# Shaping a minibinder to a putative bacterial pre-16S rRNA nuclease

The surface this binder covers belongs to a putative bacterial pre-16S rRNA nuclease, and comprises stretches of strand, the loop between them and parts of nearby helices. A helical minibinder of 68 residues lies across it. All structures and outcomes here are model predictions, and experiments might show something different.

Target sequence: MDKQFNTLIAFDFGLKYIGVAVGQSITKTASPLTSFIRYQNKTPWDLIKKLIDDWKPDAIILGLSLKMDGSTQSITDEIRLFKQDLEKRHTIPIFEIDERLTTKEAKSRIFAKRGYKGLSREAINEVSAQLILESWWSEHPE

Starting binder: MSEEEREMEAIFERVLAEFKKSDKSNSLEDMIEAFQKAFAKLGRRSPHRTKLFFKYQVEFKEEFDARQ

Modelled complex:
Amino acid sequence: MDKQFNTLIAFDFGLKYIGVAVGQSITKTASPLTSFIRYQNKTPWDLIKKLIDDWKPDAIILGLSLKMDGSTQSITDEIRLFKQDLEKRHTIPIFEIDERLTTKEAKSRIFAKRGYKGLSREAINEVSAQLILESWWSEHPE
Amino acid sequence: MSEEEREMEAIFERVLAEFKKSDKSNSLEDMIEAFQKAFAKLGRRSPHRTKLFFKYQVEFKEEFDARQ
Repeated sequence: MDKQFNTLIAFDFGLKYIGVAVGQSITKTASPLTSFIRYQNKTPWDLIKKLIDDWKPDAIILGLSLKMDGSTQSITDEIRLFKQDLEKRHTIPIFEIDERLTTKEAKSRIFAKRGYKGLSREAINEVSAQLILESWWSEHPE
Repeated sequence: MSEEEREMEAIFERVLAEFKKSDKSNSLEDMIEAFQKAFAKLGRRSPHRTKLFFKYQVEFKEEFDARQ
């Protein structure tokens, strides 16, 4: 595959926070970037537009928390609405990745290995978005 | 603003120097991981620092390729 999908943004959508990471496919490296607050359950689309304008990603990777939804089936619906709104606002390809195989315990072990101790909620969400990108490259080794 | 840039450059130079001293057993992934760990210890993230991070990752790849 060519390098048109070099700059990637991942979103880890949650009801209160949206974790954001950015990645570079040529080196298969990702960095946590920011976390958006969904104040009163409202997505800050102006901040997301600024992010996209600043980074001009070639693709967006969106995590689906189908098995980790000990929260509810409603979070899956909210993720799909978020995807629909992204598609209405931007022409960037959006790909989904299934997070069902990444357990909370596995994330905790990865966090410990990488020295991510005592992270705020926002930082945890950002690192979770980073893991989405790493999973994407693992499933698409081109 | 140069202080953030200086910190990133110092980390890059340190990791690169260690790579150049190795017996060529280190992989590109090892270099990138070492830099990522050092970058994580800086704590605060900004768009500018993140763009510098990716710039240096490309430079690591270029240096690695030149040694092969």

Every substitution is in the binder, and each variant is built from and compared with the best design so far.

## Variant 1

Binder Arg45, in a loop, touches target Pro32 and forms a salt bridge with Glu126. On the binder's third helix, Phe54 covers target Val22, Gly23, Gln24, Thr29, Ala30, Ser31 and Trp55, while Lys61 meets target Ile26 and Thr27. Can isoleucine in place of Arg45, asparagine in place of Phe54 and tyrosine in place of Lys61 be regarded as beneficial?

Prediction: No, they are detrimental. No reliable pose emerges. Losing both a charge pair and a broad nonpolar contact may explain this.

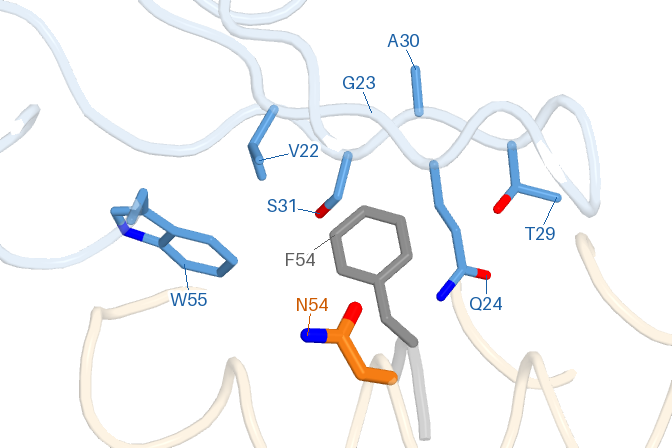
Asparagine in place of Phe54, overlaid on the earlier pose near target Val22 and Trp55, with the old side chain gray, the new one orange and target residues blue. Only one of the repeated predictions is pictured each time, with dashes for its possible hydrogen bonds; the text goes by what most predictions agree on, which may be fewer bonds.

## Variant 2

Is tryptophan in place of Arg45, the partner of target Glu126, with leucine in place of the broadly packed Phe54, likely to harm binding?

Prediction: No, it is likely neutral, and we keep the starting design. Trp45 retains target Pro32 without the salt bridge. Leu54 touches target Val22, Gln24 and Trp55, and makes a backbone hydrogen bond with Gln24. Binder Ala40 gains target Tyr116, while binder Gln57 loses target Thr27. A smaller hydrophobic residue apparently suffices at 54.

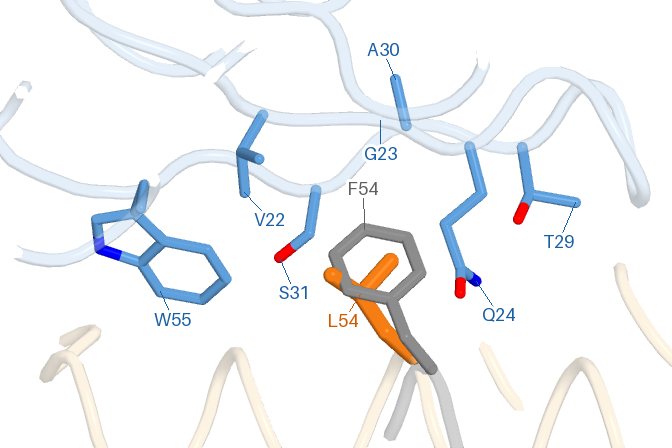
Leucine in place of Phe54, near target Val22, Gln24 and Trp55.

## Variant 3

Binder Gln57 rests on target Thr27, a helical turn beyond Phe54 and its patch. What verdict would you give tyrosine in place of Phe54 with arginine in place of Gln57?

Prediction: Strongly unfavourable; binding falls sharply. The binder has no dependable placement. The added hydroxyl may be awkward to bury, or arginine may fit poorly beside the target loop.

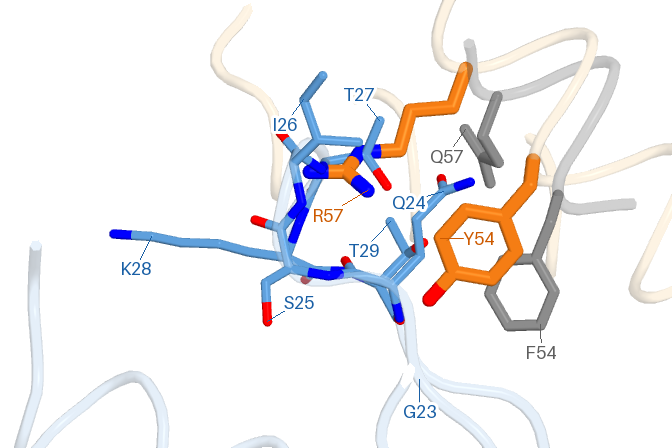
Tyrosine in place of Phe54 and arginine in place of Gln57, overlaid on the earlier pose near target Gln24 and Thr27.

## Variant 4

Binder Lys51 lies against target Trp55 and hydrogen-bonds to the backbone of target Asp54. Binder Phe53 touches target Ser31. Will the target be bound less tightly with tyrosine in place of both?

Prediction: Yes, much less tightly. The pose is uncertain. A rigid ring may be unable to replace lysine's flexible stem and charged tip, although both positions have changed.

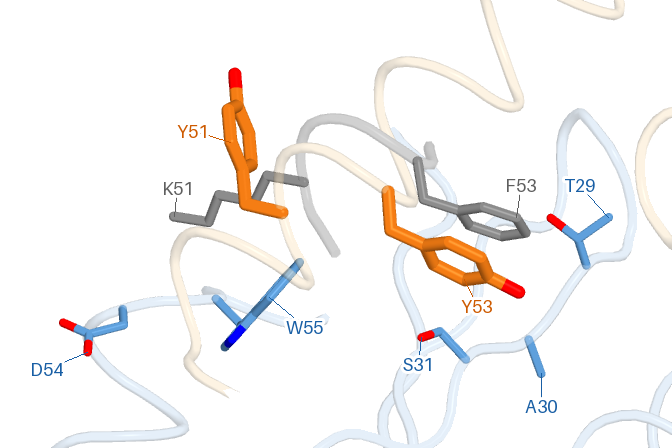
Tyrosines in place of Lys51 and Phe53, near target Ser31, Asp54 and Trp55.

## Variant 5

Binder Pro47 only grazes target Trp55, which Phe54 also contacts. Can arginine in place of Pro47 with leucine in place of Phe54 be regarded as beneficial?

Prediction: No, the pair is inconsequential and is not kept. Leu54 again meets target Val22, Gln24 and Trp55. Arg47 forms a salt bridge with target Asp54 but approaches target Lys50, so attraction and repulsion may cancel.

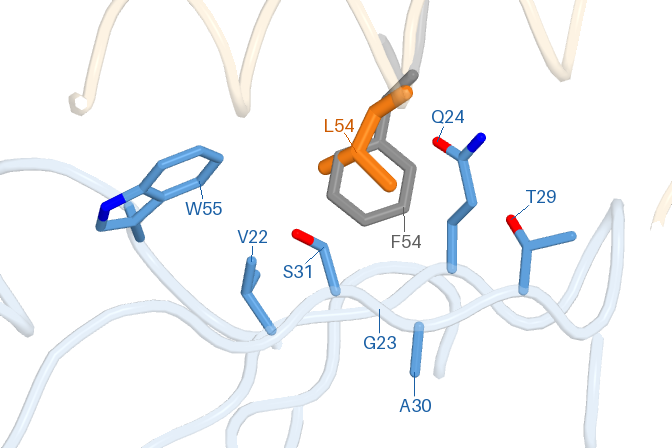
Leucine in place of Phe54, beside target Val22, Gln24 and Trp55.

## Variant 6

Gln36, on the binder's second helix, hydrogen-bonds to the backbone of target Ala30, and Lys61 rests on the target loop. Is phenylalanine in place of Gln36 with leucine in place of Lys61 likely to be harmful?

Prediction: Yes, likely very harmful. No trustworthy pose is found. Phenylalanine cannot supply that hydrogen bond, though leucine may share the blame.

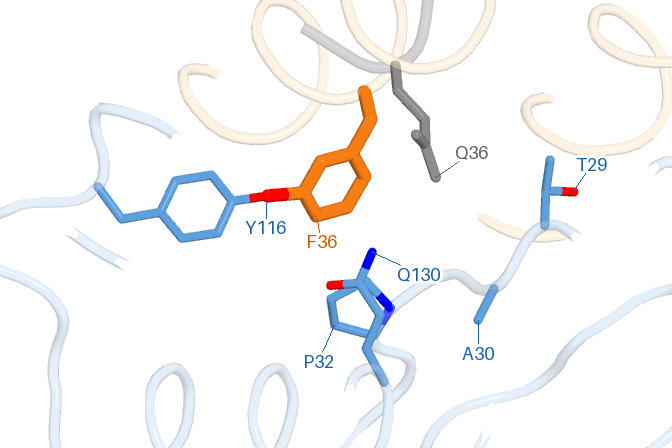
Phenylalanine in place of Gln36, near target Ala30, Pro32 and Tyr116.

## Variant 7

We return to binder Phe54, against target Val22 and Trp55, and binder Gln57, against target Thr27. What verdict would you give aspartate in place of Phe54 with lysine in place of Gln57?

Prediction: Strongly unfavourable; binding drops steeply. The placement is unresolved. Burying a carboxylate against nonpolar groups would be costly, and a positive charge at 57 may add to the trouble.

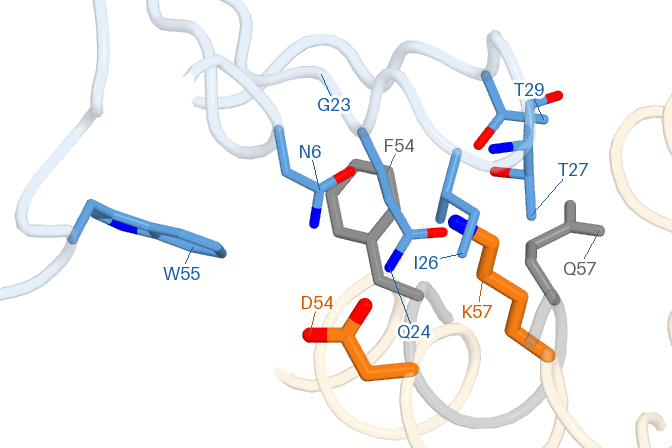
Aspartate in place of Phe54 and lysine in place of Gln57, overlaid on the earlier pose near target Gln24, Thr27 and Trp55.

## Variant 8

Binder Phe39 brushes target Ser31, and Phe53 sits against it. Will the target be bound less tightly with tyrosine in place of each?

Prediction: No, more tightly, and this becomes the best design so far. The contacts are unchanged and do not explain the gain. Since Tyr53 is tolerated here, the Lys51 substitution is the likelier culprit in variant 4.

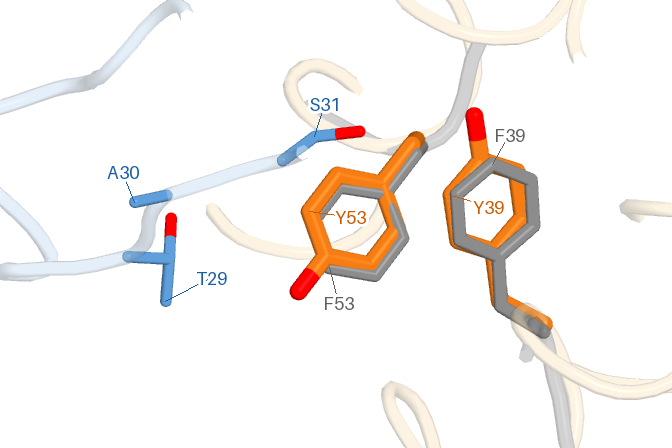
Tyrosines in place of Phe39 and Phe53, near target Ala30 and Ser31.

## Variant 9

Binder Ala38 has no lasting target contact, Tyr53 touches target Ser31, and Gln57 now meets target Thr27 and Thr29. Can lysine in place of Ala38, lysine in place of Tyr53 and glutamate in place of Gln57 be regarded as beneficial?

Prediction: Yes, highly beneficial, and all three are carried forward. Lys53 hydrogen-bonds to target Ser31, and Glu57 packs against and hydrogen-bonds to target Thr29. Lys38 makes no steady contact, and binder Phe54 loses target Thr29 and Ser31. Giving these target hydroxyls polar partners plausibly helps, but no substitution can take sole credit.

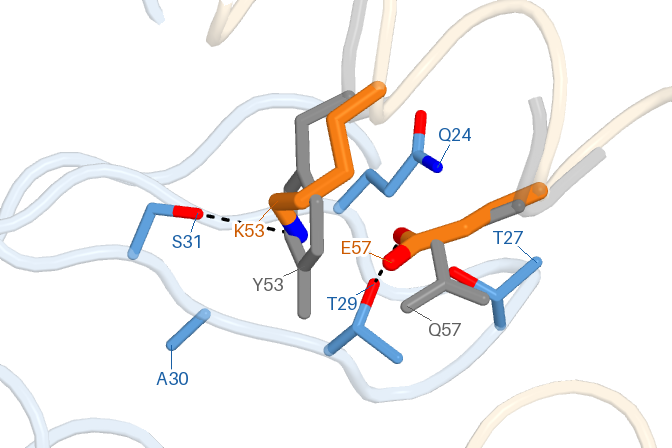
Lysine in place of Tyr53 and glutamate in place of Gln57, near target Thr29 and Ser31.

## Variant 10

Binder Thr50 touches target Trp55, and Lys61 touches target Ile26. Is asparagine in place of Thr50 with leucine in place of Lys61 likely to be harmful?

Prediction: Yes, likely harmful. Both contacts survive, Asn50 hydrogen-bonds to target Ser31, and binder Lys51 gains a salt bridge with target Asp54. Binder Arg45 loses a hydrogen bond to the backbone of target Pro32. These contacts do not readily explain the decline.

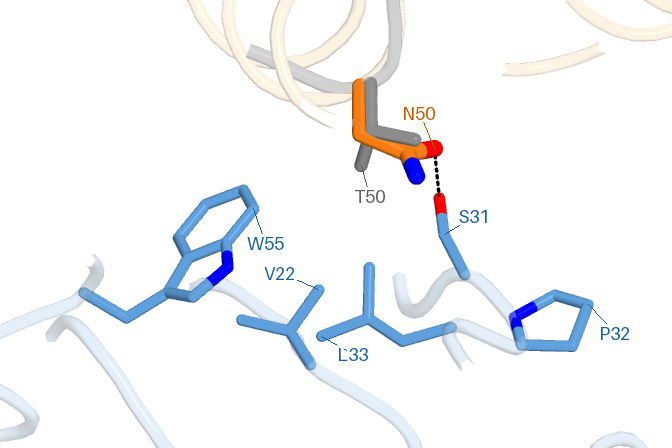
Asparagine in place of Thr50, near target Ser31 and Trp55.

## Variant 11

Binder Arg45 now touches target Pro32, hydrogen-bonds to the backbone there and at Leu33, and pairs with Glu126. Binder Phe54 covers target Val22, Gly23, Gln24 and Trp55, with a backbone hydrogen bond to Gln24. What verdict would you give lysine in place of Arg45 with glutamate in place of Phe54?

Prediction: Strongly unfavourable; binding goes far down. No credible pose remains. Lysine offers fewer hydrogen bonds than arginine, but another buried acid at 54 seems the greater problem.

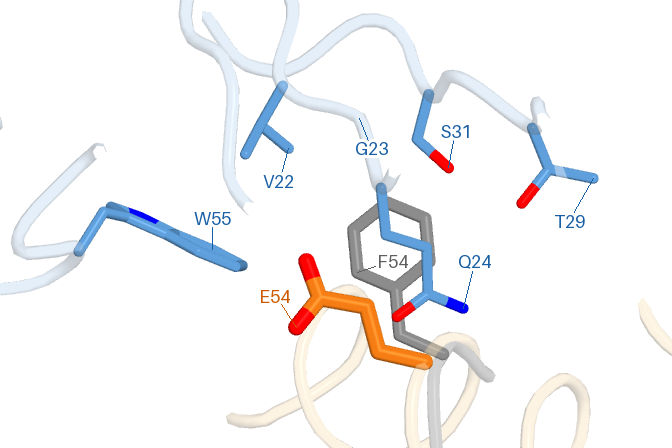
Glutamate in place of Phe54, overlaid on the earlier pose near target Val22 and Trp55.

## Variant 12

Binder Thr50 and Lys61 still rest on target Trp55 and Ile26, respectively. Will the target be bound less tightly with histidine in place of both?

Prediction: Yes, far less tightly. The pose cannot be trusted. A polar ring may suit either nonpolar partner poorly.

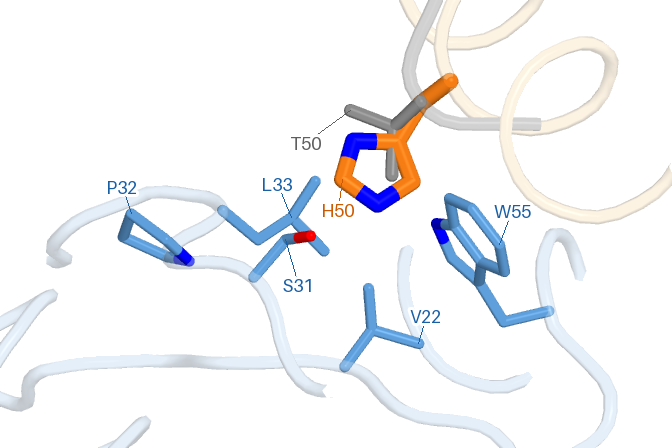
Histidine in place of Thr50, near target Leu33 and Trp55.

## Variant 13

Glu4, on the binder's first helix, has no regular target contact, while Phe54 occupies the patch between target Val22 and Trp55. Can leucine in place of Glu4 with methionine in place of Phe54 be regarded as beneficial?

Prediction: Yes, they are beneficial, and both are kept. Leu4 has no steady partner, and Met54 preserves phenylalanine's contacts. New hydrogen bonds join binder Lys53 to the backbone of target Ala30, and binder Glu57 to target Gln24. Binder Ile32 loses target Thr27, and binder Arg45 its hydrogen bond to target Pro32. Methionine's flexibility may let its neighbours settle.

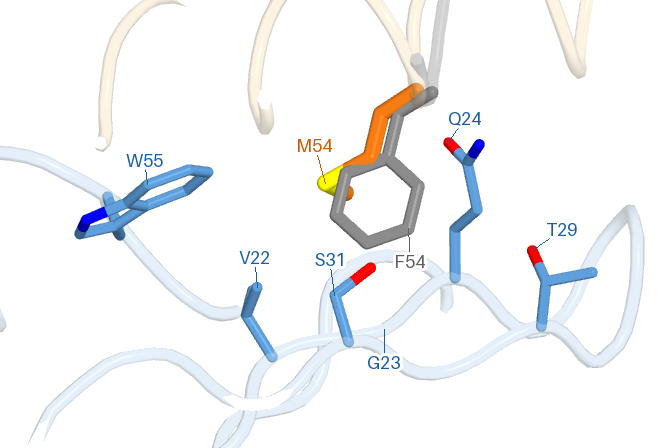
Methionine in place of Phe54, near target Val22, Gln24 and Trp55.

## Variant 14

Binder Asp30 has no stable target contact, and Met54 covers target Val22, Gly23, Gln24 and Trp55. Is lysine in place of Asp30 with phenylalanine in place of Met54 likely to be harmful?

Prediction: Yes, likely harmful. Lys30 finds no steady partner and Phe54 keeps methionine's contacts, but binder Lys53 loses its hydrogen bond to target Ala30. That loss or the charge reversal could contribute.

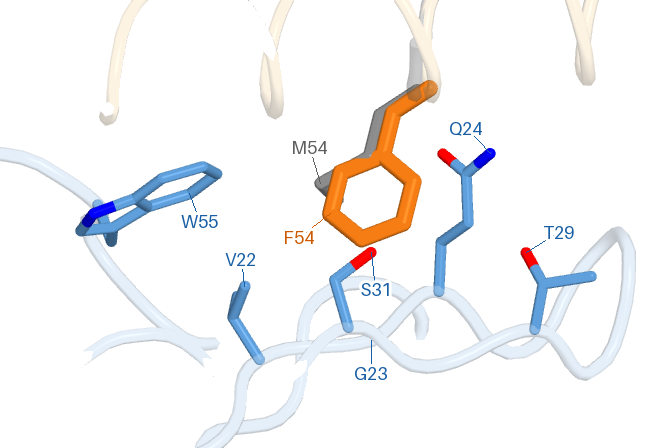
Phenylalanine in place of Met54, near target Val22, Gln24 and Trp55.

## Variant 15

Asn26, in a binder loop, also lacks a steady target contact. What verdict would you give leucine in place of Asn26, again with phenylalanine in place of Met54 on its patch?

Prediction: Neutral; binding is flat, and we keep the best design so far. Leu26 gains no partner, and Phe54 packs as before. Binder Lys53 again loses target Ala30, but binder Lys51 pairs with target Asp54, perhaps compensating. Any advantage of methionine over phenylalanine therefore appears to depend on context.

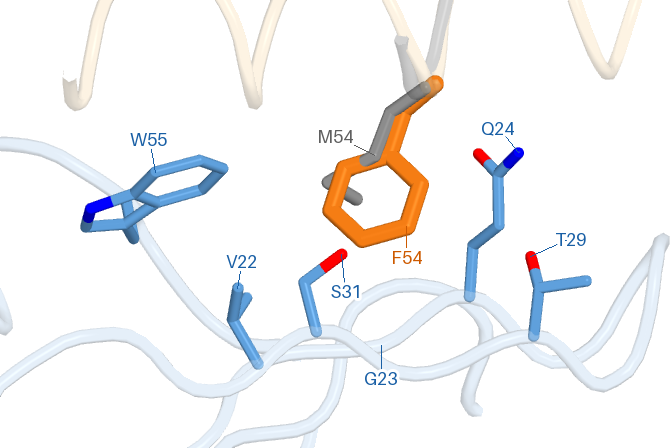
Phenylalanine in place of Met54, beside target Val22, Gly23 and Trp55.

## Variant 16

Binder Phe35 makes no consistent target contact, and Pro47 skims target Trp55. Will the target be bound less tightly with isoleucine in place of Phe35 and lysine in place of Pro47?

Prediction: Yes, less tightly. Ile35 has no steady partner. Lys47 touches target Trp55 and forms a salt bridge with Asp54, but sits near target Lys50. Binder Arg45 regains its hydrogen bond to target Pro32, while binder Lys53 and Glu57 lose theirs to target Ala30 and Gln24. As in variant 5, repulsion may offset the salt bridge, and isoleucine could also disturb the binder's own packing.

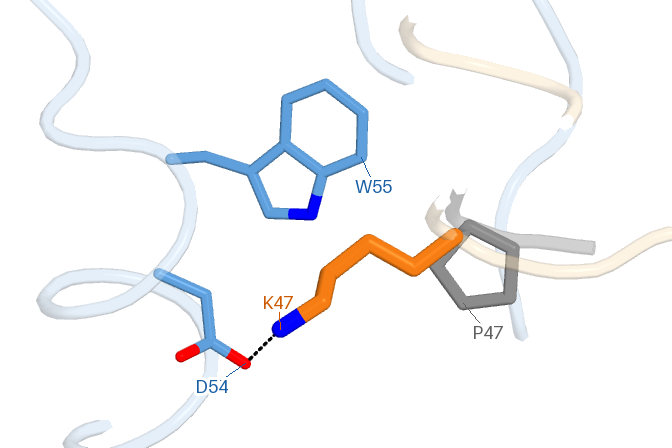
Lysine in place of Pro47, near target Asp54 and Trp55.

## What this target wants

The best design overall is variant 13, predicted to bind far better than the start, with a confidently modelled interface. It carries Leu4, Lys38, Tyr39, Lys53, Met54 and Glu57.

Final binder: MSELEREMEAIFERVLAEFKKSDKSNSLEDMIEAFQKKYAKLGRRSPHRTKLKMKYEVEFKEEFDARQ

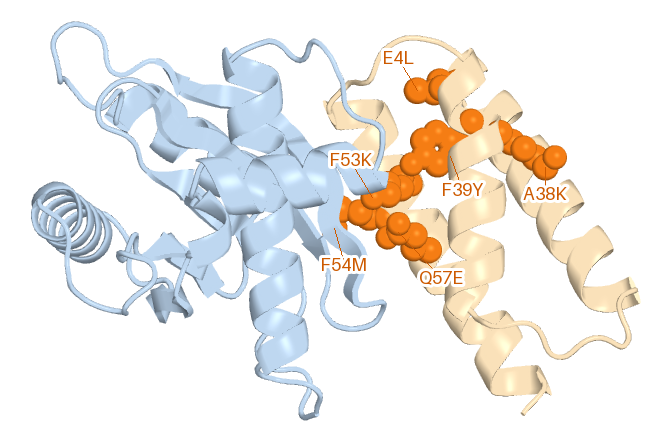
The final complex, with the target pale blue, the binder pale orange and side chains that differ from the start as orange spheres.

The predictions favor a hydrophobic residue at binder position 54, against target Val22, Gly23, Gln24 and Trp55: methionine, with phenylalanine and leucine also workable. Beside it they favor hydrogen-bonding partners, Lys53 for target Ala30 and Ser31, and Glu57 for target Gln24 and Thr29.

Around this centre, the favored design keeps Thr50 and Lys51 against target Trp55, Ile32 against target Thr29, and Lys61 against target Ile26 and Thr27. Binder Arg45 engages target Leu33 and Glu126, though one variant tolerates tryptophan there.

The predictions argue against polar or acidic residues at binder position 54, positive charge at 57, and aromatic rings at 36, 50 or 51, and show no gain from positive charge at 47. Because every variant combines substitutions, these position-by-position preferences remain inferences.